Tuning a minibinder against a putative Sphingomonas nucleotidyltransferase

The starting design is a 92-residue helical minibinder, modelled against a putative nucleotidyltransferase from Sphingomonas, whose sequence here may be one domain of the protein. All structures and binding effects are computed rather than measured, so they could be mistaken.

Target sequence: MTGSADILLTPAQRDELLKVFGAFVPAVTRVDVFGSRASGSARPGSDVDLVVDGAVDDAVVARIARALDDSYLSIFADVTSYAALSDDSFGRAVRQSARPLFDAEDLRAAPRFIPVDGRSDWYHA

Starting design: SEEGLSPEEKEENRKKRAKIIAGVIDELYFEADEEDRKVLEAVHDEVIRNVGLLRSKEGVEEFLKKIMRAPGVNERDREIVLRILEESLRRM

Predicted complex (target, then binder):
Amino acid sequence: MTGSADILLTPAQRDELLKVFGAFVPAVTRVDVFGSRASGSARPGSDVDLVVDGAVDDAVVARIARALDDSYLSIFADVTSYAALSDDSFGRAVRQSARPLFDAEDLRAAPRFIPVDGRSDWYHA
Amino acid sequence: SEEGLSPEEKEENRKKRAKIIAGVIDELYFEADEEDRKVLEAVHDEVIRNVGLLRSKEGVEEFLKKIMRAPGVNERDREIVLRILEESLRRM
Repeated sequence: MTGSADILLTPAQRDELLKVFGAFVPAVTRVDVFGSRASGSARPGSDVDLVVDGAVDDAVVARIARALDDSYLSIFADVTSYAALSDDSFGRAVRQSARPLFDAEDLRAAPRFIPVDGRSDWYHA
Repeated sequence: SEEGLSPEEKEENRKKRAKIIAGVIDELYFEADEEDRKVLEAVHDEVIRNVGLLRSKEGVEEFLKKIMRAPGVNERDREIVLRILEESLRRM
């Protein structure tokens, strides 16, 4: 019934996340979702829990968190990295439950955000 | 109003208002049928393209009401945009 790749995110949320993470290529090579949005238990306004793979240290994670805060993402995003996950029960649960969101190919193909100067097609119609 | 705010503060407040509206749109999206989802996506695009107009609650109201009056927007579409407006203002 429910698709195995169905992560509870709107197209707008997915697109904004992709734009942000695309700016961190090649350091970030993969982004996975865990927590309530991966399990299907999230409400639309719930935070999204993200874990990233690649050449990602705490400084890169901090830069990603700032970029997400500065984006147009409508929900809060919590970011960690596989390198930072502990070997405790939490880290194991994340590794077992994480579902793929973006792979390296997705990230390299990420659309570039180019701000429009405040005009819209509806103002011209 | 933006009187007395730095350019950075104005930009941040406008972004916050855009994110509130986007959040309302996203909540409606999950329960909407395919036809209504197209409207929600179009409104979302217009909001992001016009963040500079979101200078106050009154600016948000003016912007969304202008969408409601645009050529080609039918009564069902206006109702959706009105729901976006009412809930967005409640959160502001």

The binder's first helix lies across several stretches of the target. Its K15 and K19 hydrogen-bond to the backbone of target D70 and D69, respectively, and both rest against the loop residue Y72. Further along, binder D26 hydrogen-bonds to target T10, Q13 and S74. Binder Y29 covers target T10 and P11, while F30 settles against target L8, L9, T10 and P44. The second helix also meets target Y72, and together with the third it contacts W122 and Y123 in the target's C-terminal tail.

Each mutant is made from the baseline, the best design up to that point, and is compared with it. Replacements always refer to the binder.

Mutant 1. F63Y leaves predicted binding about the same. In the third helix, F63 packs against target Y123, whereas the tyrosine keeps no steady contact with the target. The added hydroxyl finds no partner there, and the lost packing appears to cost little. The starting design remains the baseline.

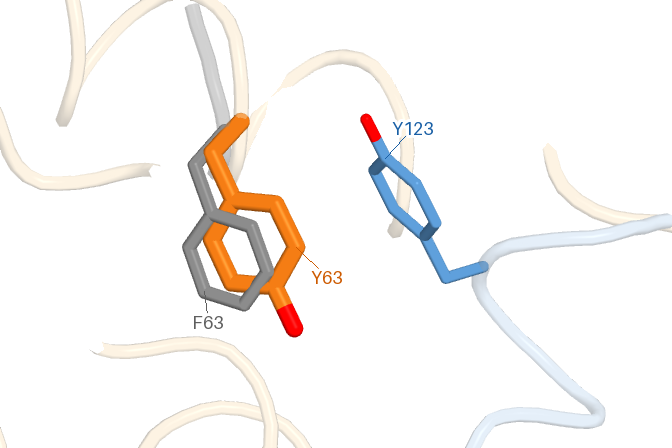
F63Y near target Y123, with the old side chain in gray, the new one in orange and target residues in blue. Dashes in these pictures mark polar contacts in a single prediction; the discussion ignores those that don't recur across predictions.

Mutant 2. E11R is predicted to improve binding. The glutamate, in the first helix, has no lasting contact with the target, but arginine forms a salt bridge with target D70 and a hydrogen bond to the backbone of V116. A long, positive side chain plausibly suits this spot because it can engage both an acid and a backbone carbonyl. The pose shifts, bringing binder R14 onto target G118 and binder E12 close to the like-charged D70, while binder K15 gives up its backbone bond to D70 and its packing on Y72. E11R enters the baseline.

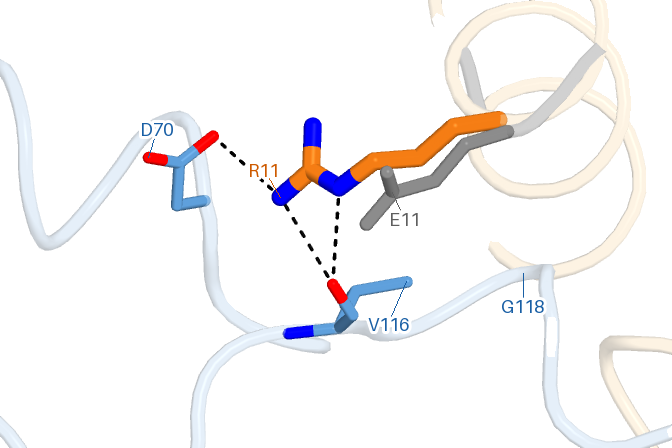
E11R with target D70, V116 and G118, the old binder laid onto the new pose.

Mutant 3. Together, F30E, R37A and E41P come out far behind in the prediction. The mutant cannot be placed on the target with confidence, so its contacts cannot be read. In the baseline, F30 rests on target T10 and P44, while in the second helix R37 makes no steady contact and E41 only grazes target P11. Putting a charge in place of a ring on a largely nonpolar patch is a likely cause, though this mutant cannot separate the replacements. The set is discarded.

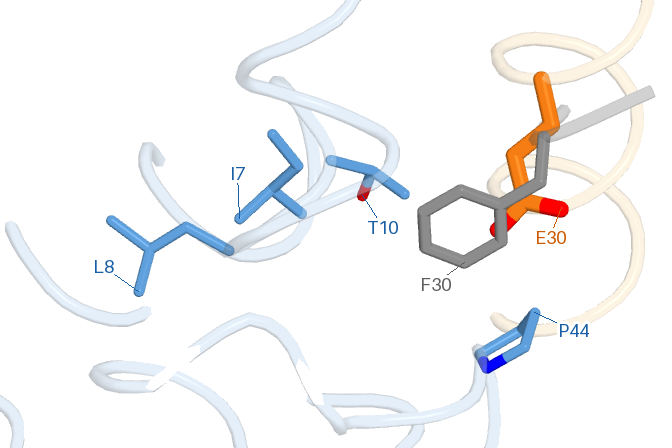
F30E with target I7, L8, T10 and P44.

Mutant 4. E41P alone outperforms the baseline in silico by a wide margin. The glutamate's faint touch on target P11 disappears, and proline makes no steady contact of its own. Elsewhere, binder R11 gains a hydrogen bond to the backbone of target D117 and packs against D117 and W122, while binder R14 leaves target G118 and binder E27 loses its packing on P44. Proline restricts the backbone and may adjust how the second helix sits, but that is an inference. E41P is carried forward, and its result points to F30E, R37A or both as the trouble in mutant 3.

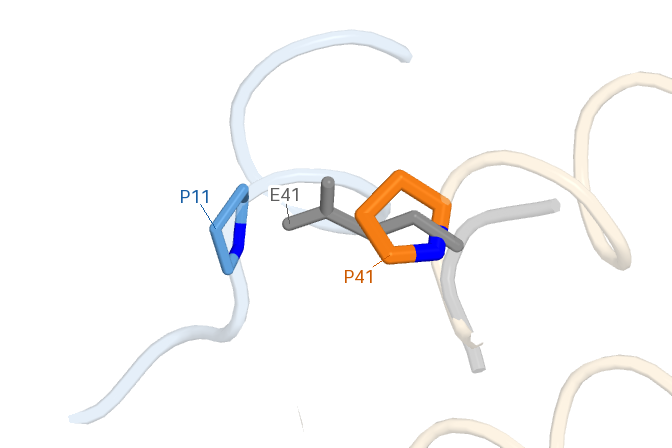
E41P beside target P11.

Mutant 5. The combination of A22M, V51I and G59N is predicted to impair binding severely. In the first helix, methionine packs on target Y72, which A22 only brushes. In the second, V51 rests on target D117, but isoleucine merely skims Y72 and V116. Position 59, in the third helix, has no steady contact either way. Binder R11 also loses its salt bridge to target D70 and its backbone bonds to V116 and D117, which may outweigh any new packing. No single replacement can be blamed, and none is kept.

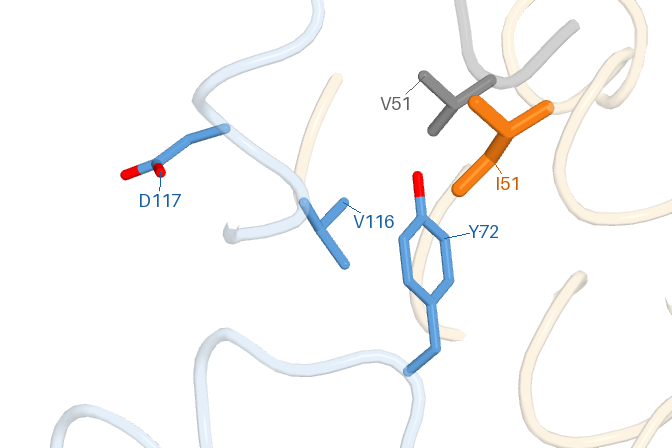
V51I with target Y72, V116 and D117.

Mutant 6. E27D underperforms in silico. At this first-helix position, glutamate and aspartate both make only glancing contact with target P44, so the contacts do not explain the loss. Aspartate is generally less favorable within a helix, which could contribute. The baseline keeps E27.

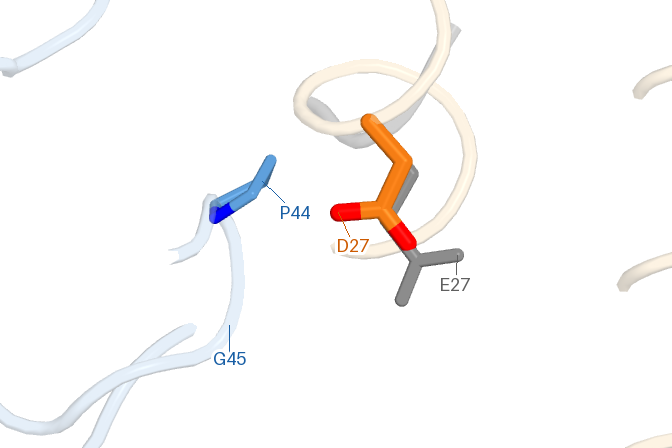
E27D near target P44 and G45.

Mutant 7. With Y29S, F30L and V51K, the design falls far behind in the prediction. Y29 covers target T10 and P11, but serine hardly reaches T10. Leucine at 30 preserves the packing on target T10 and P44 and gives up L8 and L9. Lysine at 51 trades valine's contact with target D117 for light touches on Y72 and the tail, and binder R11 loses its bond to the D117 backbone. Some packing appears elsewhere, including binder V47 on target Y72. Shrinking both aromatic side chains plausibly leaves this surface poorly covered, although V51K may share the blame. The baseline is unchanged.

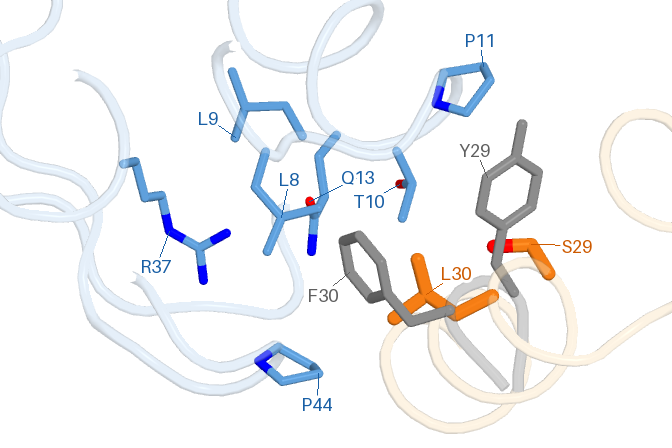
F30L and Y29S with target L8, L9, T10, P11, Q13, R37 and P44.

Mutant 8. V51L, on its own, is predicted to impair binding sharply. Valine packs against target D117, while leucine holds no steady contact. Farther away, binder K19 loses its bond to the backbone of target L68, and binder F30 loses touch with L9. Isoleucine and lysine at 51 also appear in much poorer mutants, so the site may favor a compact side chain, though only leucine is tested alone. V51 stays.

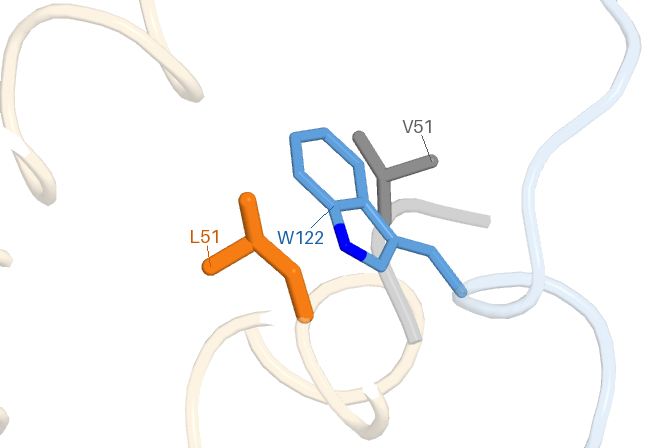
V51L with target W122, the old binder laid onto the new pose.

Mutant 9. E27G makes little difference in the prediction. The faint contact with target P44 goes, as do the packing of binder K15 on target D69 and the bond from binder K19 to the L68 backbone. The glutamate side chain therefore seems dispensable. Glycine is also poor at supporting helices, so helix preference alone is an unconvincing explanation for mutant 6. E27G is not adopted.

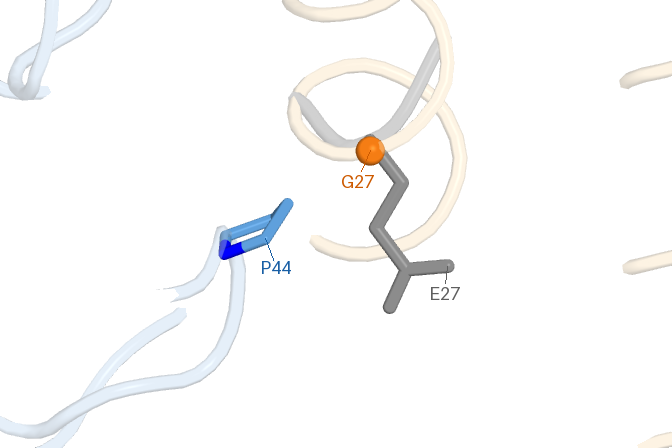
E27G beside target P44.

Mutant 10. R11L underperforms badly in silico. Arginine pairs with target D70, hydrogen-bonds to the backbone of V116 and D117, and packs against D117 and W122. With leucine, no reliable bound arrangement emerges. Leucine has neither a charge nor a side-chain hydrogen-bond donor, and together with mutant 2 this suggests that the site rewards arginine's polar interactions. R11 is retained.

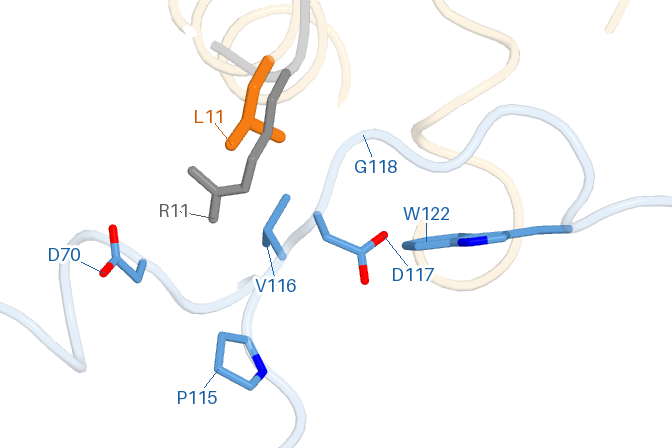
R11L with target D70, P115, V116, D117, G118 and W122.

Mutant 11. K19E, A22G and D26E, all in the first helix, are together predicted to impair binding greatly. K19 donates hydrogen bonds to the backbone of target L68, D69, S71 and L73. Glutamate cannot serve those carbonyls and only brushes L73 and S74, while glycine at 22 keeps just a trace of contact with S74. The longer acid at 26 still bonds to target Q13 but abandons T10 and S74, instead reaching the target's R37, P44 and G45. The pose shifts, and binder R11 loses its salt bridge and backbone bonds. The charge reversal at 19 is a reasonable suspect, but it is not isolated. The whole set is dropped.

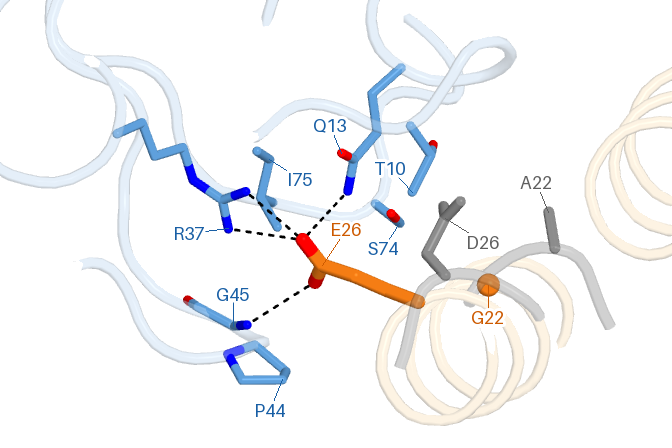
D26E and A22G with target T10, Q13, R37, P44, G45, S74 and I75.

Mutant 12. A22L, R55K and I67V come out ahead in the prediction. Leucine packs against target Y72, where alanine scarcely reaches. In a binder loop, K55 forms a salt bridge with target D121 that R55 does not make, and in the third helix V67 lightly touches target Y123, where I67 has no steady contact. As the pose shifts, binder R14 regains its bond to the target G118 backbone, binder E46 bonds to Y123 and binder R49 bonds to the H124 backbone, while R11 lets go of target D117 and W122. Added nonpolar packing and a firmer hold on the tail could both help, but the credit cannot be divided. Methionine at 22 also reaches Y72 in mutant 5, so that contact is no guarantee. All three replacements join the baseline.

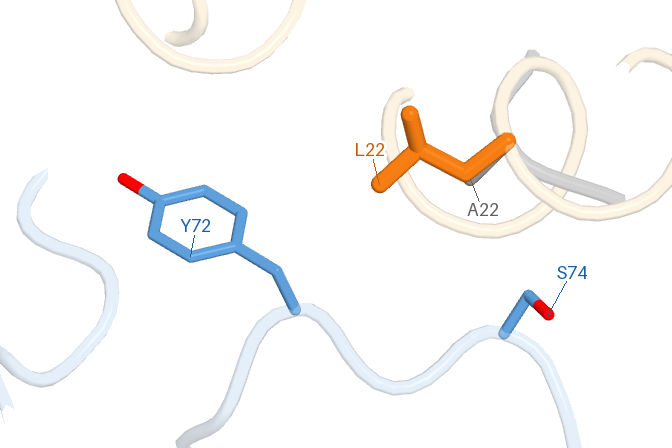
A22L with target Y72 and S74.

Mutant 13. R14N is predicted to impair binding markedly. From the first helix, R14 hydrogen-bonds to the backbone of target G118, whereas the shorter, neutral asparagine has no steady partner. The pose moves, and binder R11 loses its links to target D70 and V116, while binder K15 returns to its starting contacts with the D70 backbone and Y72. In this pose, R14 may help hold the tail where R11 can also reach it. The arginine stays.

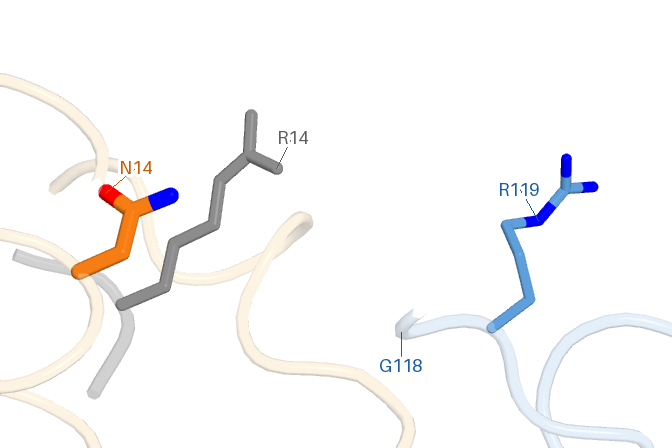
R14N with target G118 and R119.

Mutant 14. E12F lands far behind in the prediction. E12, in the first helix, lies close to target D69 and D70, so removing its negative charge might look helpful. Yet phenylalanine finds no steady contact, the pose shifts, and binder R11 and R14 lose their bonds to target D70, V116 and G118. The contacts do not reveal why, though E12 may help organize the binder's nearby positive side chains. An apparent repulsion is evidently not enough to justify this replacement, and E12 remains.

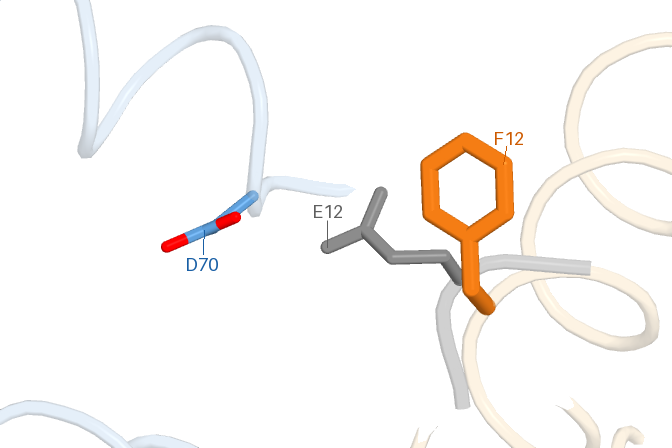
E12F near target D70.

Mutant 15. E27Y performs about as well as the baseline in silico. Glutamate now packs against target P44, and tyrosine does the same without adding a partner. With glycine also tolerated earlier, side-chain size seems to matter little here, and the aspartate penalty remains unexplained. The baseline stands.

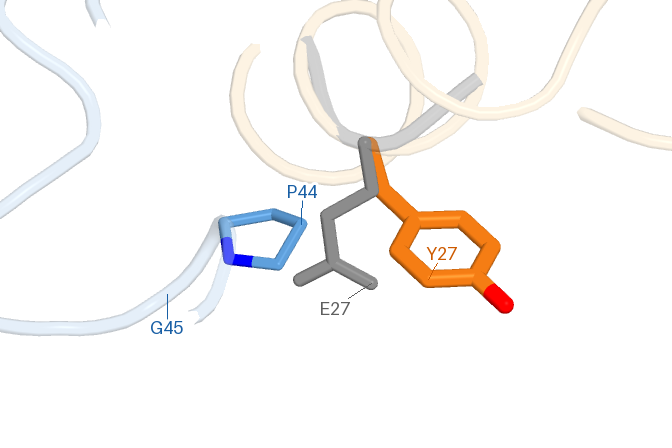
E27Y near target P44 and G45.

Mutant 16. K15R underperforms by a large margin in silico. This first-helix lysine forms salt bridges with target D69 and D70, bonds to the D69 backbone and packs against D69 and V116. Arginine keeps the bridge to D70 but leaves D69 and V116, lying against D70 and Y72 instead. Binder R11 also loses its bonds to target D70 and V116. The charge is unchanged, so the broader head of arginine may fit poorly or compete with R11 for D70. K15 is kept.

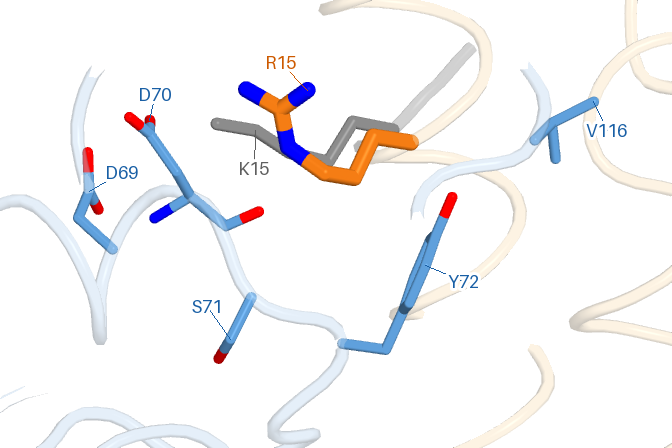
K15R with target D69, D70, S71, Y72 and V116.

The best design overall is mutant 12, which carries E11R, A22L, E41P, R55K and I67V. It is predicted to bind far better than the starting design, and its interface is modelled with confidence.

Final design: SEEGLSPEEKRENRKKRAKIILGVIDELYFEADEEDRKVLPAVHDEVIRNVGLLKSKEGVEEFLKKVMRAPGVNERDREIVLRILEESLRRM

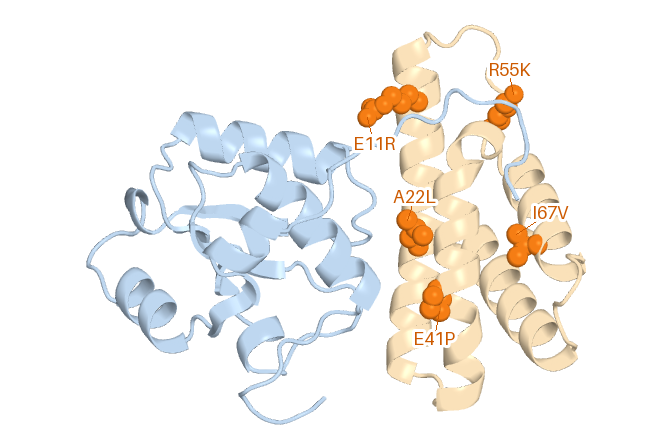
The whole final complex, with the target in pale blue, the binder in pale orange and the side chains that differ from the start as orange spheres.

The predictions favor a binder whose first helix presents specific positive side chains to the target's acidic D69 and D70 and the backbone nearby. Arginine at 11 links target D70 to V116, arginine at 14 reaches G118, and lysine at 15 engages both acids. Lysine at 19 donates hydrogen bonds to the backbone between target L68 and L73. Further along, the favored design has leucine at 22 against target Y72, a short acid at 26 bonding to T10 and S74, and aromatic rings at 29 and 30 over L8 to P11 and P44. Support for 19, 22, 26, 29 and 30 comes from contacts and combined replacements, so it is less direct.

Beyond that helix, the predictions favor proline at 41 and a compact valine at 51. Binder I48 adds contact with target Y72, while E46, R49, N50, L53 and K55 hold the target's tail from D121 to H124. Position 63 tolerated tyrosine in the starting design, and position 27 accepts glycine or tyrosine, though aspartate is disfavored. The changes to avoid, by these predictions, are leucine at 11 or 51, asparagine at 14, phenylalanine at 12 and arginine at 15. Stripping away the rings at 29 and 30 or reversing the charge at 19 also looks risky.